Client: What surface does this nanobody cover on its target, an HTH merR-type domain-containing protein from unclassified Caudoviricetes?

Target: MLKDNINYLRIGEVAKRIDKTTQTIKSWYGWAEFTGDKEIQSGLPTIYRFDKRGTRYFKESDIPQLEKWYNKYISYGTMSNYLKAKKK

Starting nanobody: EVQLVESGGGLVEAGGSLRLSCVASGLDFEDISMAWFRQVPGQEREFVSHIRWVLSITYYADSVKGRFTISRDNAKNAMYLQMNELKPDDTAVYYCAADFSVFPSVRIPEEYDFWGQGTQVTVSS

Computed backbone of the complex, before any changes:
Amino acid sequence: MLKDNINYLRIGEVAKRIDKTTQTIKSWYGWAEFTGDKEIQSGLPTIYRFDKRGTRYFKESDIPQLEKWYNKYISYGTMSNYLKAKKK
Amino acid sequence: EVQLVESGGGLVEAGGSLRLSCVASGLDFEDISMAWFRQVPGQEREFVSHIRWVLSITYYADSVKGRFTISRDNAKNAMYLQMNELKPDDTAVYYCAADFSVFPSVRIPEEYDFWGQGTQVTVSS
């Protein structure tokens, strides 16, 4: 979706861009919430809404931020180590 | 165009059970977090339970933990509250609410975007 010369994507389009599923991306936001860690949470892209339906959009230019986030916390085993430490 | 419609309220004896339903329309329901609040006349709305848009993560007020279970069915645009071991103190109007937040303050009514009309639950002693 183009708005004010900025392209906004649905989660399905984001997932396709980074070769993941929508459920995988949702799981990153769910995990960030579970940690309660503001640094982890703030590293994820802002989610935009434009109407009363509550449909969630991602800024196309924020894709690199999303990839940086999962490289920092997911691909290096940080989530696994965090979950072991939590034991809950 | 956004509508949240509660149902399933009624009169029940203490120790009994009820199941509340909230059906949503005009929302992209799978993107939306949902909650139950309750209100006794003359008091502020009290948080009961919340279910997230991601991974169906749930939150409960301490007073209902272990007795109430929140759930959702995204295919039906519906949220439910199973209420077991009901007590007279559970008597209230129960409201469903929709929350668009990414990372929530689930317990604060002012953070919720839309509200249903409420359904009365009365628990007799």

Consultant: It covers a helical stretch from Lys26 to Glu33 and a basic loop from Ile47 to Arg56, along with the target's Arg10 and Gln41. Every structure and outcome here is computed, and none is confirmed by experiment.

Client: The binder's Asp31, in CDR1, forms a salt bridge with target Arg10 and hydrogen bonds with Arg56. Would Asp31Gly tighten or loosen the grip?

Consultant: Loosen it greatly, by prediction. The mutant has no reliable placement on the target. Glycine removes the charge and frees the backbone, and either could matter.

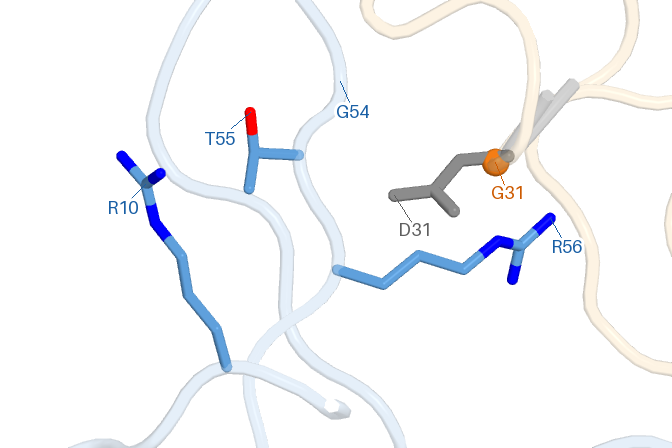
Asp31Gly, with the old side chain gray, the new residue orange, and target Arg10, Gly54, Thr55 and Arg56 blue. Dashes in these pictures mark polar contacts in a single prediction; some don't hold up in repeat predictions, and the text doesn't count them.

Client: Binder Gly26 only grazes target Lys52 and Arg53. What's Gly26Ala likely to do to binding?

Consultant: Likely diminish it sharply, with no convincing complex predicted. Such faint contacts don't explain that; perhaps CDR1 needs a backbone shape that glycine allows.

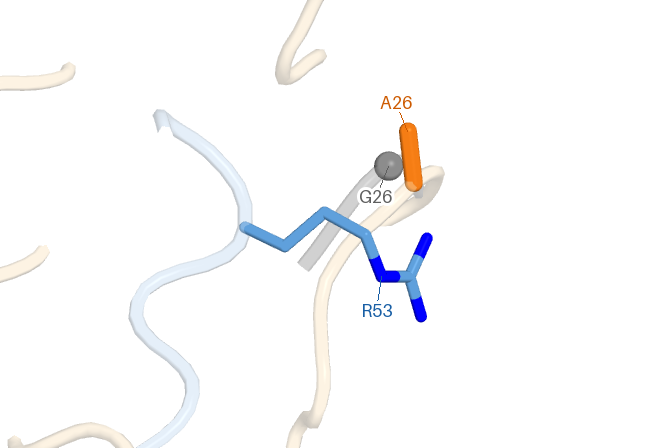
Gly26Ala laid onto the parent's pose, beside target Arg53.

Client: Arg52 in CDR2 makes a salt bridge with target Glu33. Rate Arg52Asn: helps, hurts, or neutral?

Consultant: Neutral, as modelled, so the parent sequence stays. Asparagine hydrogen-bonds to Glu33, which suggests the charge pairing is dispensable.

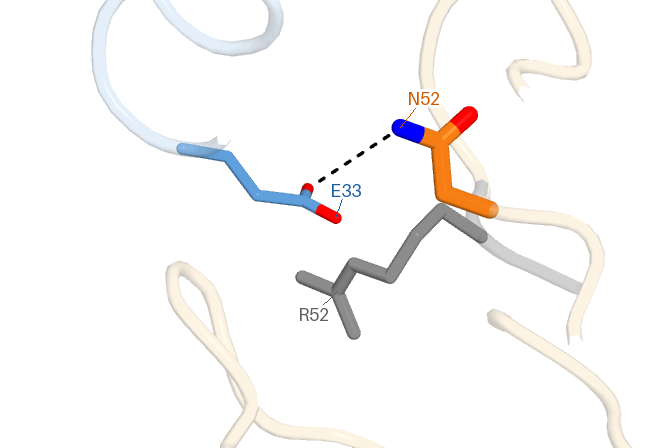
Arg52Asn beside target Glu33.

Client: Ile32 in CDR1 rests against target Gly54. Would Ile32Gln tighten or loosen the grip?

Consultant: Tighten it, the prediction says, and this mutant becomes the parent sequence. Glutamine hydrogen-bonds to the backbone of target Arg53 and Gly54, so an amide probably suits that spot better than a hydrocarbon. Among other shifts, binder Glu30 gains a salt bridge with target Lys26.

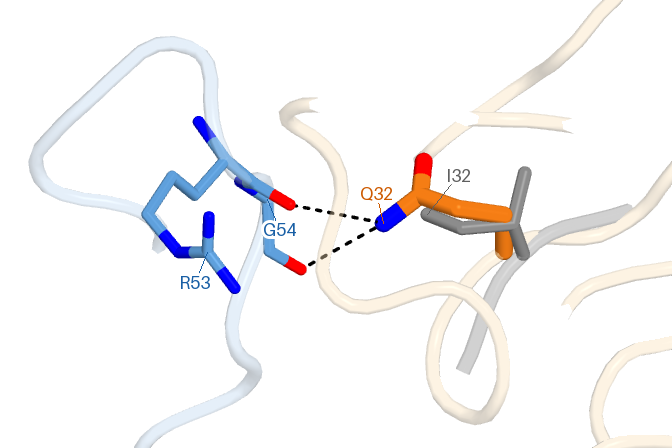
Ile32Gln with target Arg53 and Gly54.

Client: In CDR2, Arg52 pairs with target Glu33 and Ile57 lies against target Gly30. What are Arg52Ser and Ile57Asn together likely to do?

Consultant: Likely enhance predicted binding, and both join the parent sequence. Each new side chain hydrogen-bonds to Glu33, and Asn57 also reaches the Gly30 backbone, although binder Glu30 loses its salt bridge. Small polar groups may fit this helix well, but neither change can take the credit alone.

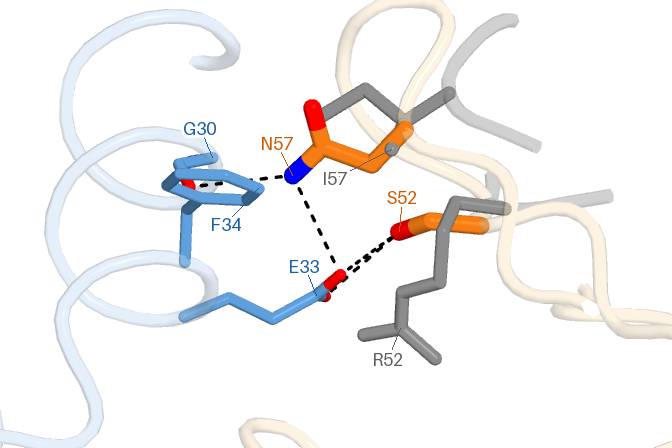
Arg52Ser and Ile57Asn with target Gly30, Glu33 and Phe34.

Client: Phe103 in CDR3 nestles among target Tyr29, Ala32, Glu33 and Gln41. Does Phe103Val help, hurt, or do neither?

Consultant: It's predicted to hurt badly. Valine keeps no consistent contact, and binder Trp53 and Val102 lose touch with Tyr29. It is probably too short to replace the ring.

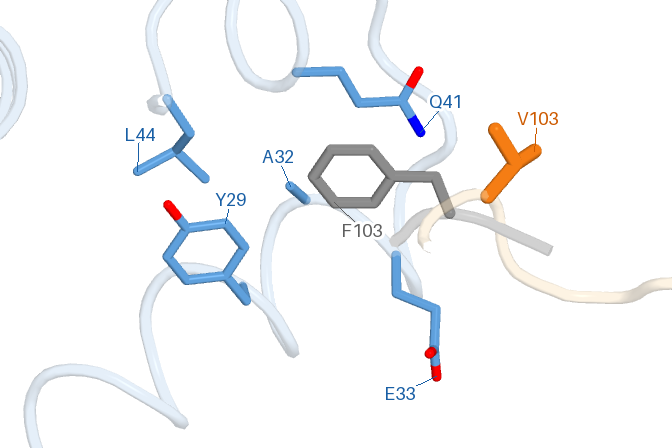
Phe103Val with target Tyr29, Ala32, Glu33 and Gln41.

Client: Binder Ser52 hydrogen-bonds to target Glu33, which Phe103 also touches. Would Ser52Ile with Phe103Met tighten or loosen the grip?

Consultant: Loosen it severely, as computed, leaving the binding position uncertain. Losing the hydroxyl, the ring or both could be responsible.

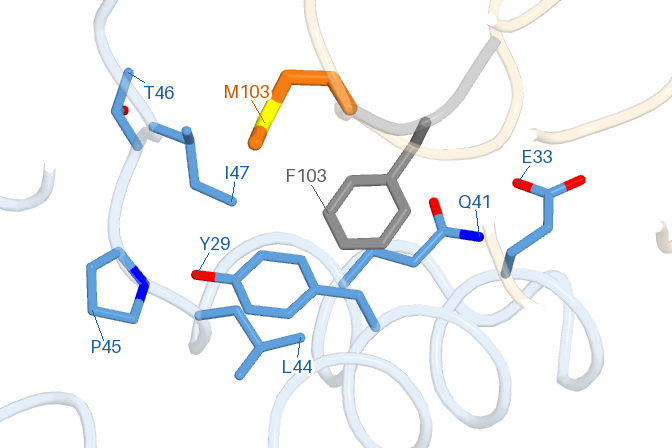
Phe103Met with target residues including Tyr29, Glu33, Gln41 and Ile47.

Client: In CDR3, Pro104 brushes target Glu33 and Asp113 forms a salt bridge with target Arg49. What are Pro104Tyr and Asp113Gly likely to do?

Consultant: Likely diminish modelled binding. Neither new residue holds a contact with the target. The cost may come from the missing salt bridge or from a floppier loop.

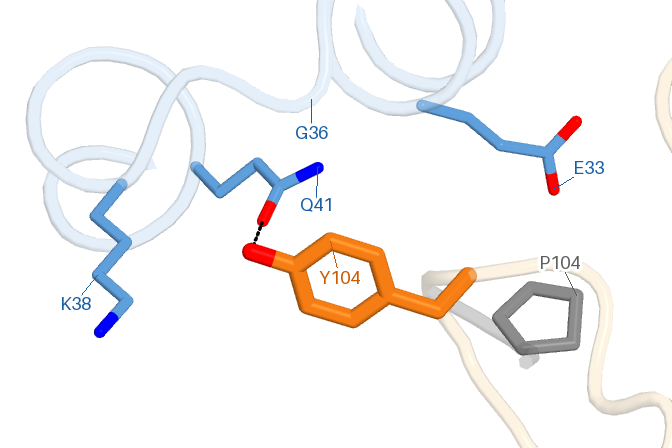
Pro104Tyr with target Glu33, Gly36, Lys38 and Gln41.

Client: Leu27 in CDR1 leans on target Arg53. How would you rate Leu27Ile?

Consultant: Neutral in the prediction, and it isn't kept. Isoleucine makes the same contact, as seems reasonable for a hydrocarbon of equal size.

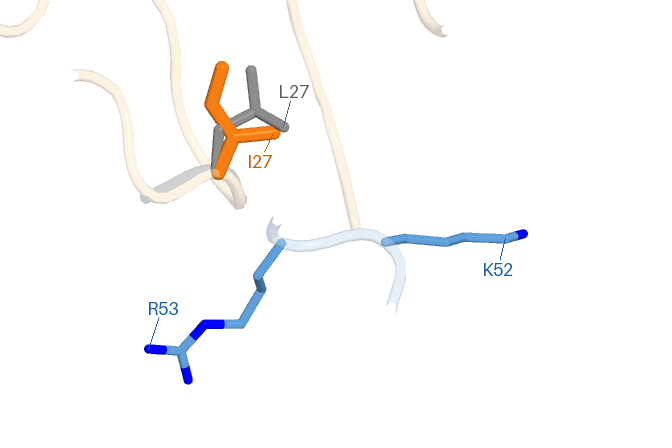
Leu27Ile beside target Lys52 and Arg53.

Client: At that same contact with Arg53, would Leu27Lys tighten or loosen the grip?

Consultant: It's expected to loosen it drastically, and no dependable bound arrangement emerges. A positive charge is plausibly repelled by target Lys52 and Arg53.

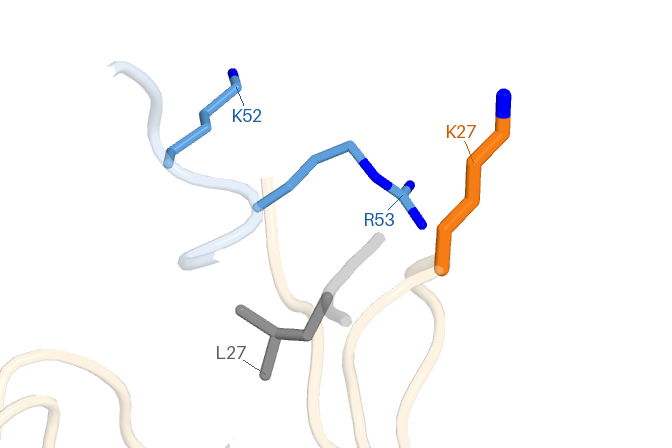
Leu27Lys laid onto the parent's pose, near target Lys52 and Arg53.

Client: Asp28 in CDR1 has a salt bridge to target Arg10, a backbone hydrogen bond with Arg53 and a hydrogen bond to Thr55. What's Asp28His likely to do?

Consultant: Likely nothing to predicted binding, so aspartate stays. Histidine keeps both hydrogen bonds and gives up the salt bridge, which may be affordable because binder Asp31 still pairs with Arg10.

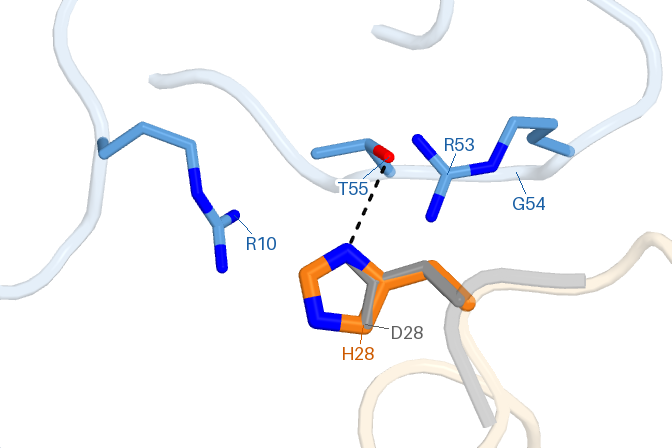
Asp28His with target Arg10, Arg53, Gly54 and Thr55.

Client: Back to binder Leu27, against target Arg53. Rate Leu27Phe: helps, hurts, or neutral?

Consultant: Hurts a great deal, as modelled. The ring still meets Arg53, but in CDR2, Trp53 loses target Lys26 and Leu55 loses target Gly30. The extra bulk may shift how the whole nanobody sits.

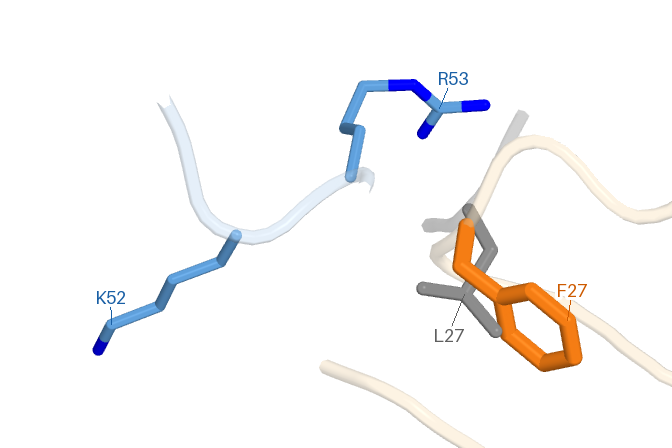
Leu27Phe beside target Lys52 and Arg53.

Client: Binder Leu55 lies on the target helix at Ser27 and Gly30. Would Leu55Trp tighten or loosen the grip?

Consultant: Neither, likely, going by the prediction, and leucine stays. Tryptophan keeps those contacts and adds target Trp31. There seems to be room for bulk here, but no reward.

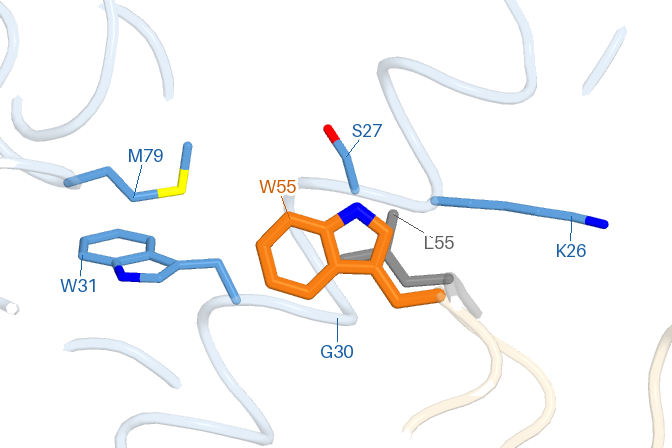
Leu55Trp with target residues including Ser27, Gly30 and Trp31.

Client: Binder Leu27 touches target Arg53, while Asp31 engages target Arg10 and Arg56. What are Leu27Tyr and Asp31Gln likely to do?

Consultant: Likely diminish computed binding steeply. The Arg53 and Arg56 contacts persist, but Arg10 loses its salt bridges to both binder positions 28 and 31. That may matter, though a ring at 27 already fares badly alone, so tyrosine could be enough.

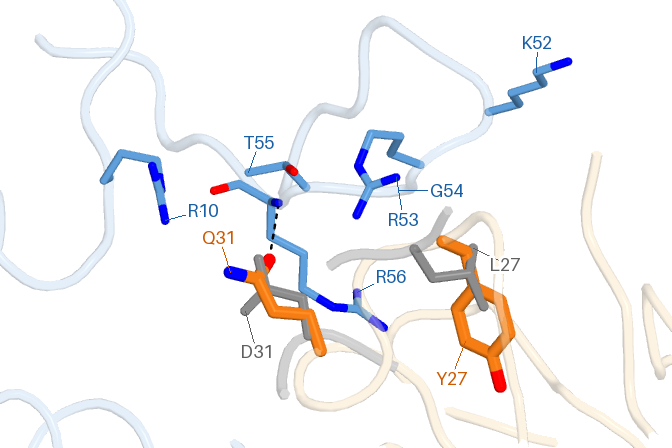
Leu27Tyr and Asp31Gln with target Arg10 and Lys52 through Arg56.

Client: Asp99 in CDR3 has only a glancing contact with target Arg56. How do you rate Asp99Thr?

Consultant: It helps, by prediction, and enters the parent sequence. Threonine also just skims Arg56, while binder Asn57 and Ser101 lose hydrogen bonds to target Glu33 and Arg56, respectively. The contacts don't explain the gain.

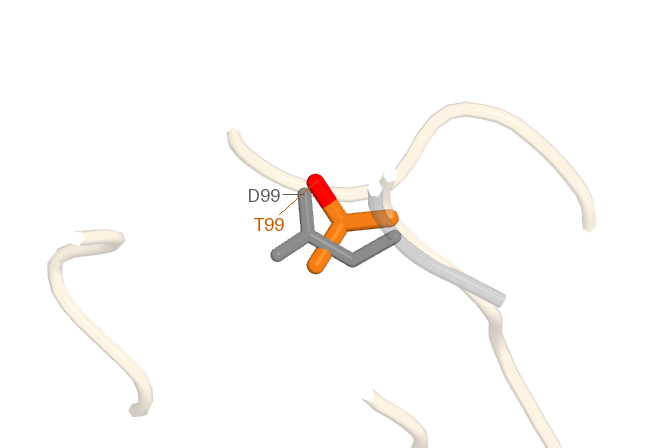
Asp99Thr, with no target residue close enough to draw.

Client: Trp53 in CDR2 sits against target Lys26, Tyr29, Ile47 and Arg56. Would Trp53Asp tighten or loosen the grip?

Consultant: Loosen it greatly, as predicted; the mutant finds no clear seat on the target. The broad ring spans helix and loop, and a small acid presumably cannot replace that packing, even with basic neighbours.

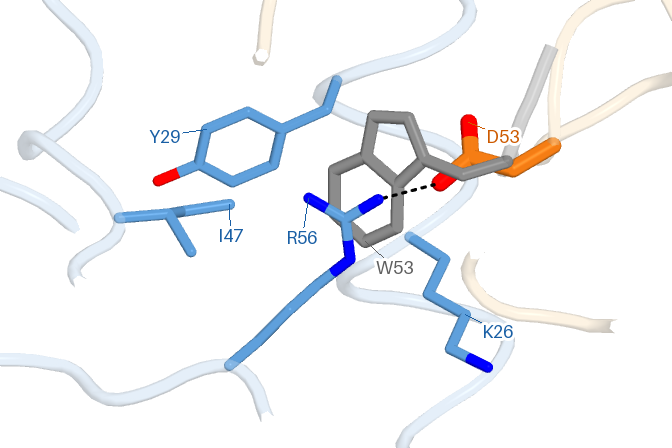
Trp53Asp with target Lys26, Tyr29, Ile47 and Arg56.

Client: Binder Asp31 holds target Arg10 and Arg56, and Ser52 hydrogen-bonds to target Glu33. What are Asp31Glu and Ser52Ala likely to do?

Consultant: Likely nothing, as computed, and neither is kept. Glutamate retains the Arg10 salt bridge, though binder Asp28 loses its own. Alanine scarcely reaches Glu33, but binder Asn57 regains its hydrogen bond there. Both target residues still have partners, which may explain the tolerance.

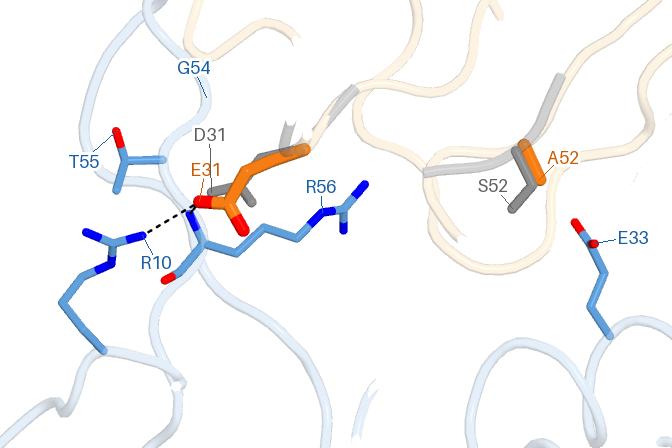
Asp31Glu and Ser52Ala with target residues including Arg10, Glu33 and Arg56.

Client: Ser101 in CDR3 now makes only faint contact with target Arg56. Rate Ser101Asn: helps, hurts, or neutral?

Consultant: Neutral, by prediction, so serine stays. Asparagine is equally peripheral, probably why it matters little, although binder Asn57 again recovers its bond to target Glu33.

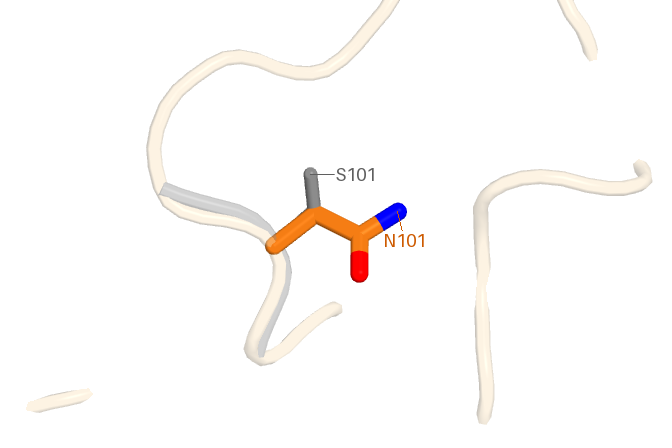
Ser101Asn, with no target residue near enough to show.

Client: Which design comes out best overall?

Consultant: The one carrying Ile32Gln, Arg52Ser, Ile57Asn and Asp99Thr. Its interface is confidently modelled, and it is predicted to bind far better than the start.

Final nanobody: EVQLVESGGGLVEAGGSLRLSCVASGLDFEDQSMAWFRQVPGQEREFVSHISWVLSNTYYADSVKGRFTISRDNAKNAMYLQMNELKPDDTAVYYCAATFSVFPSVRIPEEYDFWGQGTQVTVSS

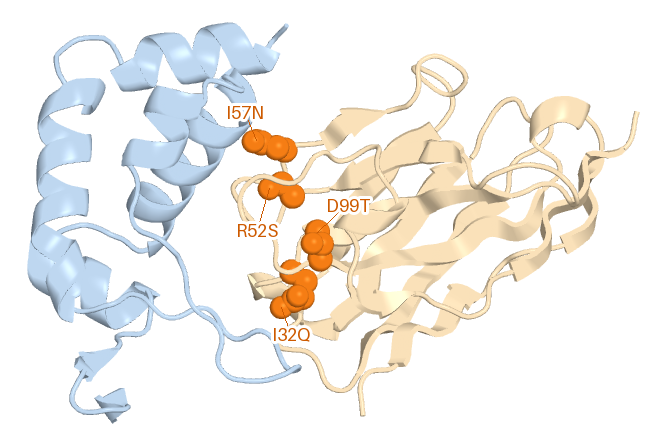
The final complex, with the target pale blue, the binder pale orange and the side chains that differ from the start as orange spheres.

Client: So what does this target want from a binder?

Consultant: The predictions favor large aromatics at binder positions 53 and 103, one bridging the target's helix and loop, the other lying by its Ala32, Glu33 and Gln41. Binder Phe100 and Val102 add packing around target Ile47, though no mutant tests them.

Among polar contacts, they favor glutamine at 32 for the target loop's backbone and an acid at 31 for target Arg10; a second acid at 28 appears optional. Serine at 52 and asparagine at 57 do well as a pair near target Gly30 and Glu33. Threonine is preferred to aspartate at 99, for unclear reasons.

They also favor keeping glycine at 26, leucine or isoleucine at 27, and Pro104 and Asp113, which are tested only together. They argue against lysine or an aromatic ring at 27, glycine at 31, and trading the rings at 53 and 103 for small side chains.